Minibinder design against a DUF4145 domain-containing protein from Burkholderiales

Target sequence: MLIGMFVSEWATAEFYLGLVLGRLLLAPEYLSRTYTDSLGAAQLQDSIRQAVGIQKERYSGKLVADDLLDEVLALNRKIEHLRSLRNKFAHFCWMRASDEEMFGTNFSGAAPNDKRHKRSFASLKVDEIRQQHQELFRAVERLRTIVGEIPEVSEEAAIAAFKASRDGL

Starting binder, 81 residues: MSPAEKLAEAVLGAKTEEEAEVRLISLDNVLLLSKRMKQKVDVRGIYEALKKRYGDYDSEVISDVLDEILELAEEYEAENN

This is the structural model for those sequences.
């Protein structure tokens, strides 16, 4: 239950990061989906960093305020720190070791071309998993609010912003 | 096919001049992003297709975006040789 909630919340995080990415690139939603649907989590988070850089350099913070861009970077970093935990939840076999602990293992390196057979282990307290889920939930809720603060720009606004970036105004 | 190349196909399919202008602006940002992420994209091929489709349009925005994409193609080639 708790692991499933975390993985589900992670999918919501990726959805909102994708919306933010599209808006930072001045892409209408239908176009941004063409780009973002093929990105893995690591690529998506790297793209967010580069898109913030483009906003600061090409549009000089005039289209999206610098402190909002900095908050996007901070939220992206918080979510990125939880990615290793999400990967363990998605790829490990988990069992309850006690009322307070979960034990997980994987069988990495089982492919025929892997000359080593590696097994990774994780032990996590239920309270730690709950705390990490609450952190992810709060980050996602703030990100949802930020999506509203970076609205999809109208066609006229996108054209005006492009012209301004060319003129240095 | 890369995500940027899929987006370029959508730009080629625009049905109005304003739609093409907006889609070109979006693509220009995506191509710059792709270059910064060091993704392998045939930017020159994209430019040539866009130039063929939109090169004769009397629009300052279209002209300027095509110039930006050509510059990106040249920069991309310089970095990958």
């Amino acid at each position: 239950m708790l692991i499933g909630m975390f993985v589900s919340e992670w999918a919501t995080a990726e959805f909102y990061l994708g919306l933010v990415l599209g808006r930072l690139l001045l892409a209408p939603e239908y176009l941004s989906r063409t780009y973002t649907d093929s990105l893995g989590a690591a690529q998506l988070q790297d793209s967010i960093r580069q898109a913030v850089g483009i906003q600061k350099e090409r549009y000089s913070g005039k289209l999206v305020a610098d402190d909002l861009l900095d908050e996007v970077l901070a939220l992206n970093r918080k979510i990125e720190h939880l990615r290793s935990l999400r990967n363990k939840f998605a790829h490990f076999c988990w069992m309850r070791a006690s009322d307070e602990e979960m034990f997980g293992t994987n069988f990495s390196g089982a492919a025929p071309n892997d000359k080593r057979h590696k097994r990774s282990f994780a032990s996590l307290k239920v309270d730690e998993i709950r705390q990490q889920h609450q952190e992810l939930f709060r980050a996602v809720e703030r990100l949802r609010t930020i999506v509203g603060e970076i609205p999809e720009v109208s066609e006229e606004a996108a054209i005006a912003a492009f012209k301004a970036s060319r003129d240095g105004l | 096919m890369s995500p940027a190349e899929k987006l370029a196909e959508a730009v080629l399919g625009a049905k109005t001049e304003e739609e093409a202008e907006v889609r070109l602006i979006s693509l220009d940002n995506v191509l710059l992003l792709s270059k910064r992420m060091k993704q392998k994209v045939d930017v020159r091929g994209i430019y040539e297709a866009l130039k063929k489709r939109y090169g004769d349009y009397d629009s300052e925005v279209i002209s300027d975006v095509l110039d930006e994409i050509l510059e990106l193609a040249e920069e991309y080639e310089a970095e990958n040789n």

The site was a mostly helical surface of the target. In the starting model, the binder's second helix lay across target Leu25, Leu31, Tyr35 and Ile54 and reached the charged Glu57 and Arg58. The binder's first helix met target Leu31, Tyr35 and Ser38, while its fourth lay against target Phe162, Lys163 and Arg166. All structures were computed, and every change in binding reflects how a structure prediction model rated that variant's interface, with nothing measured.

Each variant added one binder mutation to the working design, the best sequence up to that point, and was compared with it.

Variant 1. E68D left predicted affinity about the same. In the binder's fourth helix, Glu68 had formed salt bridges with target Arg58 and Arg166 and rested against Phe162. The shorter aspartate kept only the bridge to Arg166, suggesting that the longer reach was dispensable. Glu68 was retained.

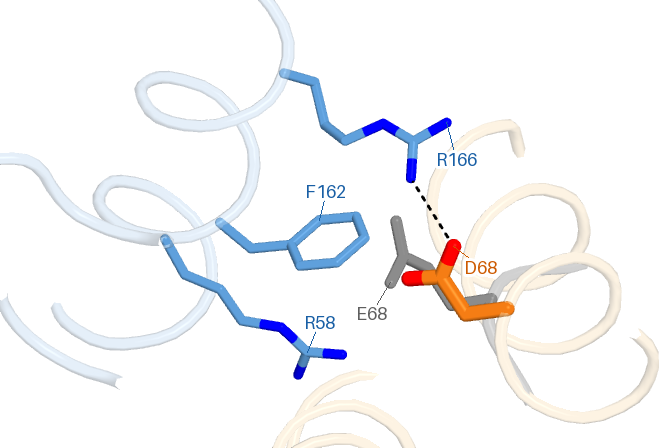
E68D near target Arg58, Phe162 and Arg166, with the old side chain in gray, the new one in orange and target residues in blue. Throughout, dashed lines are the polar contacts of just the one model drawn; some don't hold up in repeat predictions, and the text doesn't count them.

Variant 2. With V61I, the binder was predicted to bind about as tightly as before. Val61, also in the fourth helix, touched target Phe162 and Lys163. Isoleucine's extra carbon extended this contact to target Ile159, but the added nonpolar surface brought no evident benefit, and valine stayed.

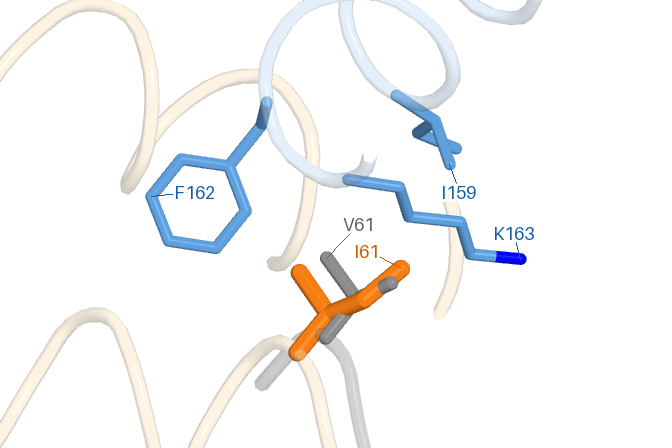
V61I beside target Ile159, Phe162 and Lys163.

Variant 3. P3A was not expected to alter affinity appreciably. Near the start of the binder's first helix, the Pro3 ring lay against target Tyr35 and Ser38. Alanine still met the tyrosine but no longer reached the serine, a contact that apparently mattered little. The mutation was not kept.

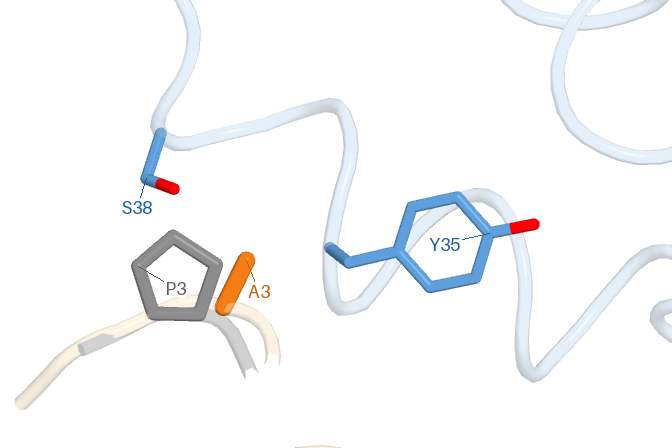
P3A with target Tyr35 and Ser38.

Variant 4. Predicted affinity held steady with E18D. Glu18, in the loop before the binder's second helix, sat close to the like charges of target Glu155 and Glu156. Aspartate drew back from Glu156 and stopped touching Glu155, although its negative charge remained near the latter. The working design was unchanged.

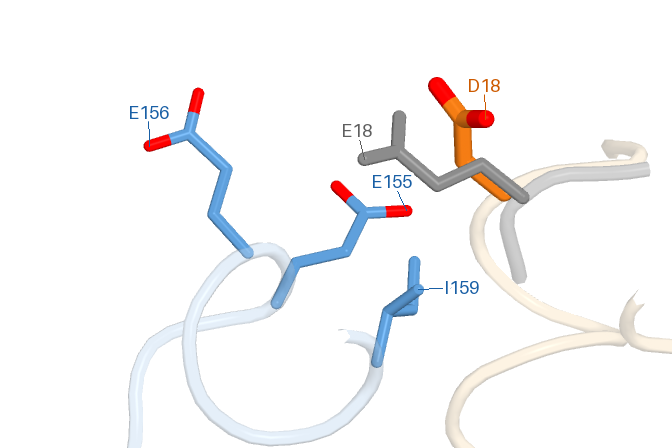
E18D near target Glu155, Glu156 and Ile159.

Variant 5. D28E made no real difference to predicted binding. Asp28, in the binder's second helix, paired with target Arg58, and the longer glutamate preserved that salt bridge. Nearby, binder Asn29 lost its hydrogen bond to Arg58 while binder Arg36 gained one to target Gln50. Either acid seemed to serve, and Asp28 remained.

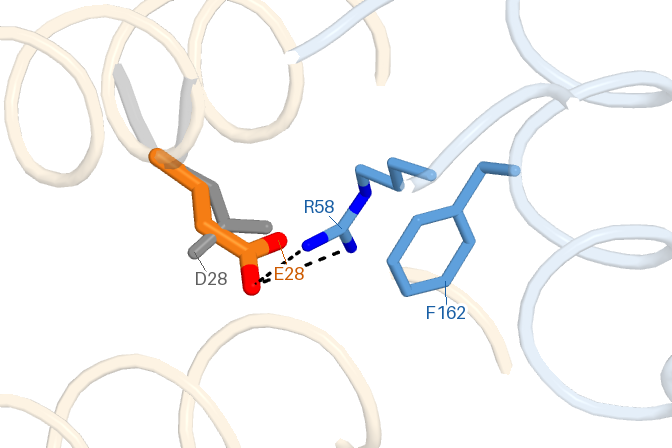
D28E alongside target Arg58 and Phe162.

Variant 6. I25K was expected to reduce affinity. Ile25, in the binder's second helix, had nestled against target Ile159 and Phe162. Lysine still touched Phe162 and reached Tyr59, but it left Ile159 and brought a positive charge close to target Arg58. Repulsion from the arginine, along with the cost of placing a charge among nonpolar groups, probably explained the decline. The mutation was discarded.

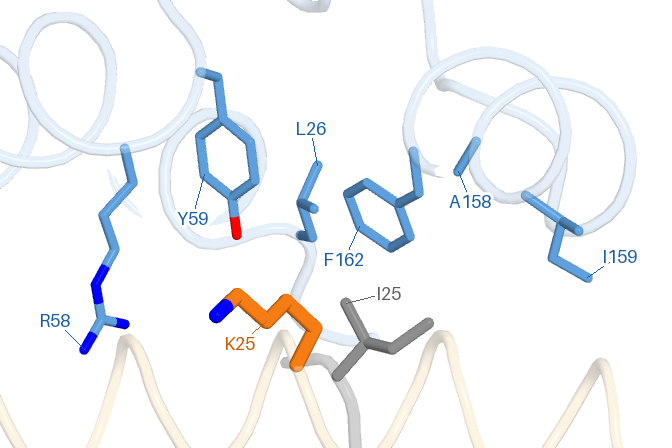
I25K among target Arg58, Tyr59, Ile159 and Phe162.

Variant 7. The L32W variant was predicted to bind much like the working design. Leu32, midway along the binder's second helix, leaned on target Ile54. Tryptophan maintained that contact and also lay against target Arg58. There was evidently room for a large ring here but little reward for one, so leucine was kept.

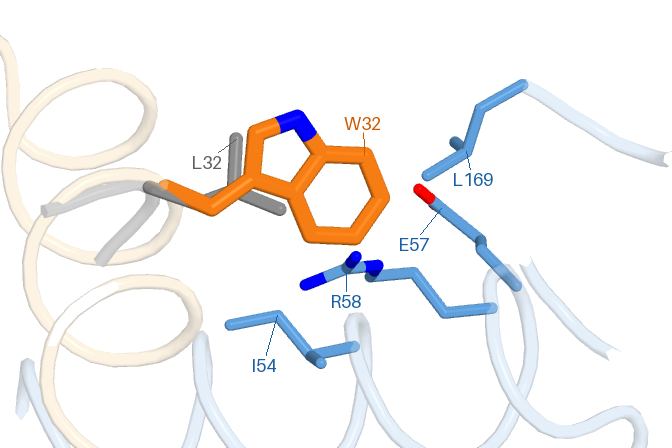
L32W next to target Ile54, Glu57 and Arg58.

Variant 8. A10G had no clear effect on predicted affinity. Ala10, in the binder's first helix, only grazed target Leu31, as did glycine. Glycine generally makes a helix less stable, and binder Ser26 lost a hydrogen bond to the backbone of target Leu26, but neither showed in the outcome. Alanine stayed in place.

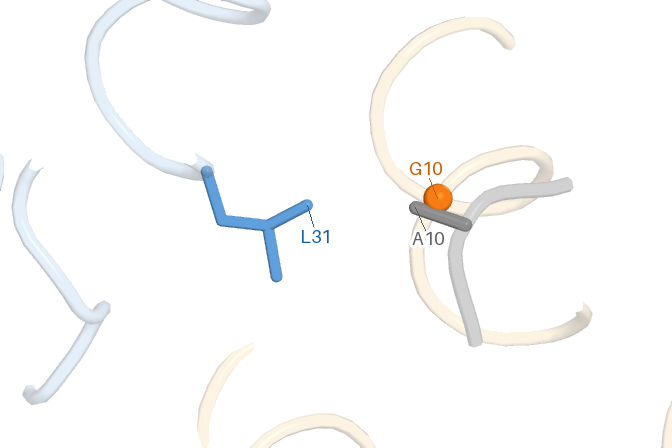
A10G opposite target Leu31.

Variant 9. After S26I, predicted affinity was essentially level. Ser26, in the binder's second helix, had hydrogen-bonded to the backbone of target Leu26 and touched Ala27. Isoleucine, which has no hydroxyl, made nonpolar contact with both, while binder Asn29 lost its bond to the backbone of target Leu25. The new packing may have offset the lost bonds. Serine was retained.

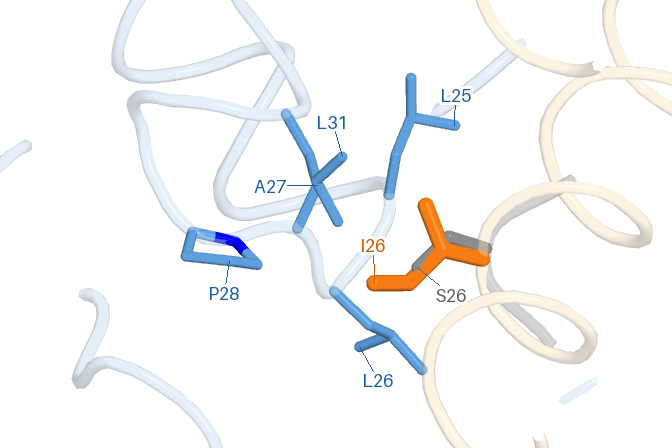
S26I against target Leu25, Leu26, Ala27 and Pro28.

Variant 10. I25T was predicted to bind neither better nor worse. The smaller threonine kept the binder in contact with target Phe162 but gave up Ile159. Lysine had lost Ile159 too, so the comparison pointed to its charge or length as the likelier problem in variant 6. The working design kept Ile25.

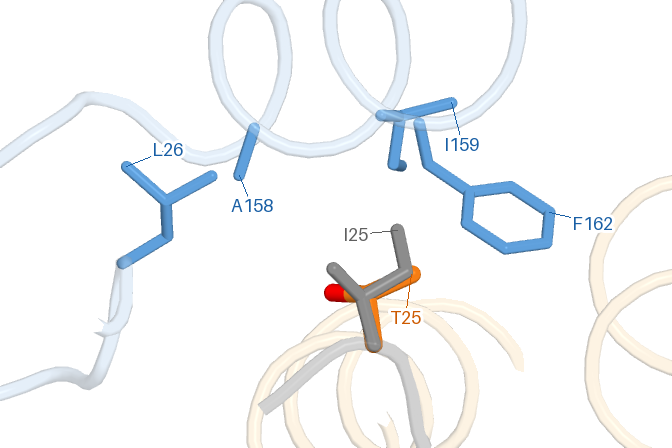
I25T with target Ala158, Ile159 and Phe162.

Variant 11. With L7F, predicted affinity rose sharply. Leu7, in the binder's first helix, had touched only target Leu31, whereas phenylalanine spanned Ala27, Leu31 and Tyr35. Its broad, flat ring probably covered this nonpolar patch more fully and seated the helix against the tyrosine. The gain came even though binder Ser26 lost its hydrogen bond to the target backbone. This variant became the working design.

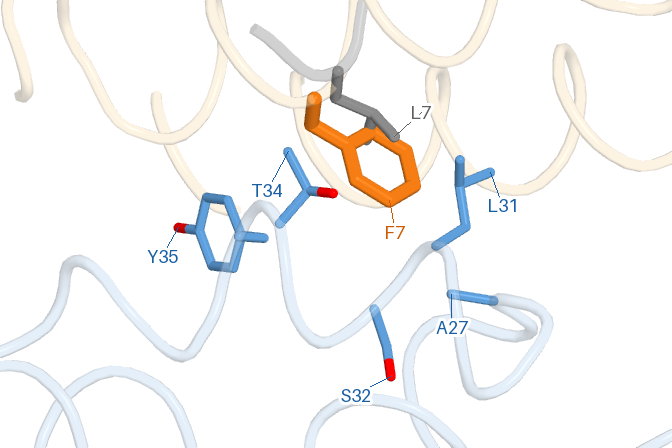
L7F among target Ala27, Leu31 and Tyr35.

Variant 12. E18D, now on the Phe7 background, again left predicted affinity about where it was. Both acids placed a negative charge in the binder's loop near target Glu155, so the electrostatics changed little. Binder Lys6 gained a hydrogen bond to target Ser38 without evident benefit. The mutation was not adopted.

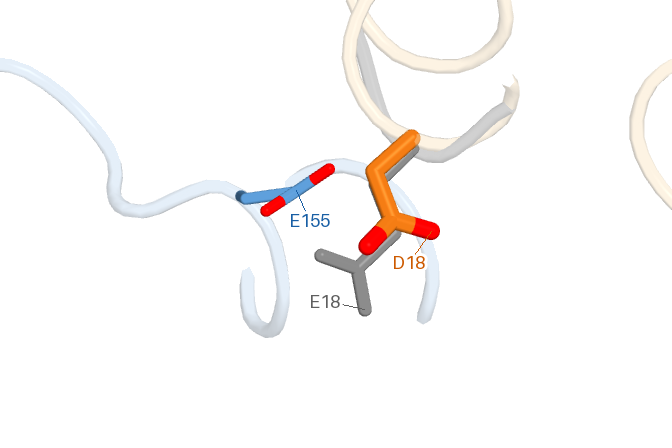
E18D facing target Glu155.

Variant 13. The V30D variant was predicted to bind more weakly. Val30, in the binder's second helix, lay against target Tyr35. Aspartate still touched the tyrosine, but a carboxylate is costly to remove from water, and it gained no salt bridge to compensate. Binder Pro3 also slipped from target Ser38, and binder Phe7 from target Ala27, suggesting that the first helix was disturbed. Valine remained.

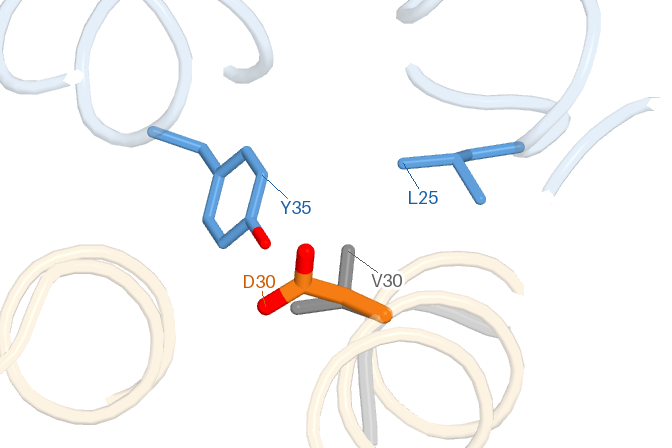
V30D beside target Leu25 and Tyr35.

Variant 14. K6R was expected to leave affinity largely unchanged. Lys6, in the binder's first helix, made only glancing contact with target Thr34 and Ser38. Arginine settled against Thr34 and hydrogen-bonded to Ser38, while binder Pro3 lost touch with that serine. A bond at the edge of the site may have been worth little more than a bond to water. Lys6 was kept.

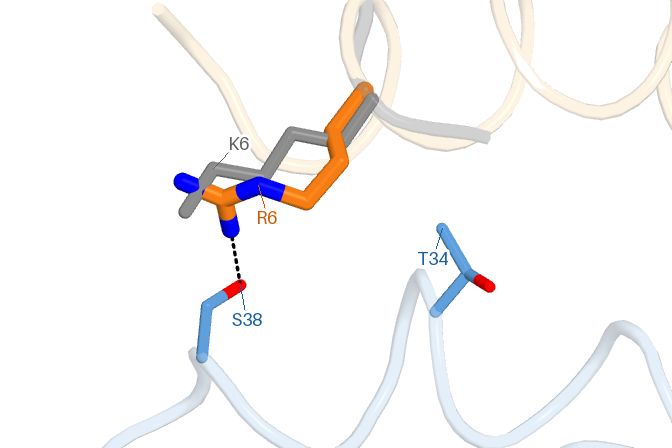
K6R with target Thr34 and Ser38.

Variant 15. Predicted binding barely moved with E18M. Methionine removed the binder's negative charge at this loop position and rested against target Glu155. Relieving a like-charge pairing might seem helpful, but together with the aspartate variants, the result suggested that this repulsion had cost little. Glu18 stayed.

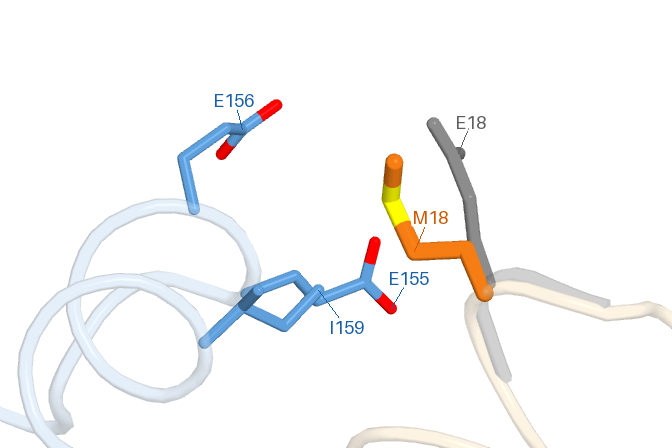
E18M near target Glu155, Glu156 and Ile159.

Variant 16. V22W was expected to enhance affinity. Val22, early in the binder's second helix, had touched target Pro28 and Glu155. Tryptophan kept both, spread onto Ala27, Val153, Ser154 and Ala158, and hydrogen-bonded to the backbone of target Leu26. The indole probably suited this spot because it combines a wide nonpolar face with a hydrogen-bond donor. Binder Glu19 also gained a hydrogen bond to target Tyr30. The mutation joined L7F in the working design.

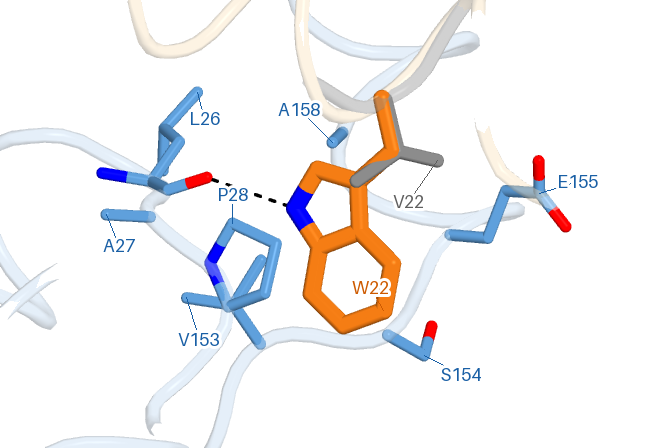
V22W surrounded by target Leu26, Ala27, Pro28, Val153, Ser154, Glu155 and Ala158.

Variant 17. Predicted affinity fell steeply with V65F. Val65, in the binder's fourth helix, had sat against target Phe162, but the larger phenylalanine hardly reached it. Farther away, binder Trp22 lost contact with target Ala27, and binder Glu21 with target Ile159. The ring may have been too bulky to fit and shifted the binder, although the contacts alone did not account for so large a drop. Valine was retained.

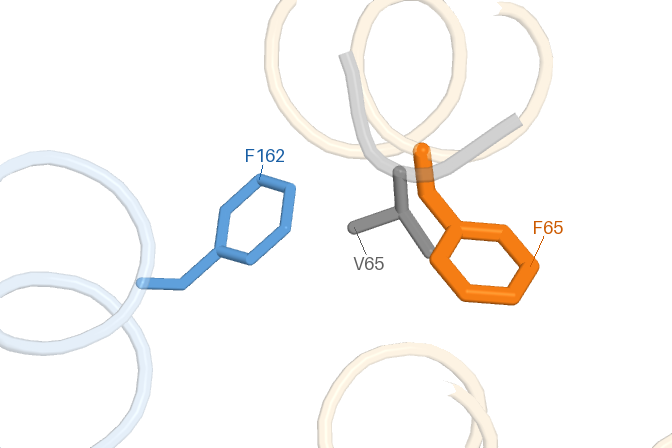
V65F opposite target Phe162.

Variant 18. E19M was predicted to bind about as well as the working design. Glu19, in the loop before the binder's second helix, hydrogen-bonded to target Tyr30 and touched Glu155. Methionine kept only the Glu155 contact. The Tyr30 bond therefore seemed dispensable, and an unlikely source of the gain from V22W. The mutation was not carried forward.

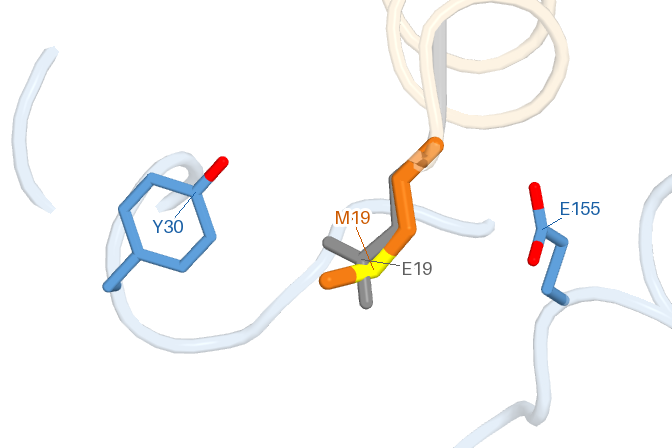
E19M with target Tyr30 and Glu155.

The best design overall carried L7F and V22W. It was predicted to bind far more tightly than the starting binder, and its interface was modelled with confidence.

Final sequence: MSPAEKFAEAVLGAKTEEEAEWRLISLDNVLLLSKRMKQKVDVRGIYEALKKRYGDYDSEVISDVLDEILELAEEYEAENN

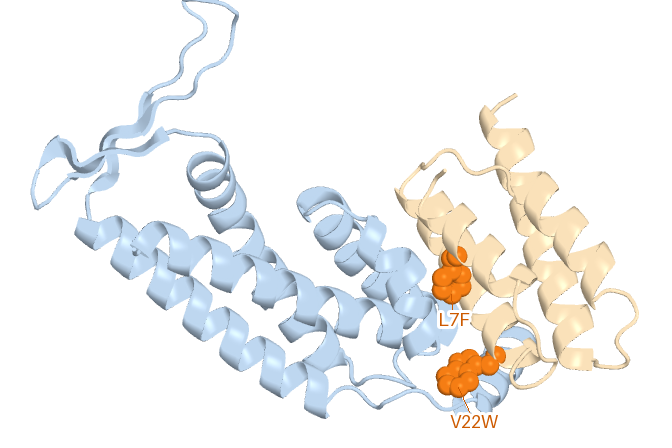
The final complex, with the target in pale blue, the binder in pale orange and the side chains that differ from the start as orange spheres.

For this target, the predictions favored aromatic side chains at two binder positions: phenylalanine at 7, over target Leu31 and Tyr35, and tryptophan at 22, between the target's Leu26 to Pro28 loop and its Val153 to Ala158 stretch. They also favored a compact, nonpolar valine at binder position 30, against target Tyr35, and at 65, against target Phe162. Binder position 25 accepted the uncharged isoleucine or threonine.

Acids at binder positions 28 and 68 complemented target Arg58 and Arg166, and either aspartate or glutamate was tolerated. Binder Asn29, Leu33, Arg36 and Met37 made extensive contact with the target but were never mutated, so their contribution was untested. The substitutions tried at binder positions 3, 6, 10, 18, 19, 26, 32 and 61 made little predicted difference.

The predictions argued against a positive charge at binder position 25 near target Arg58, an acid at 30 against target Tyr35, and a bulky ring at 65. An aromatic side chain appeared to help only where the target offered both room and a matching surface to cover.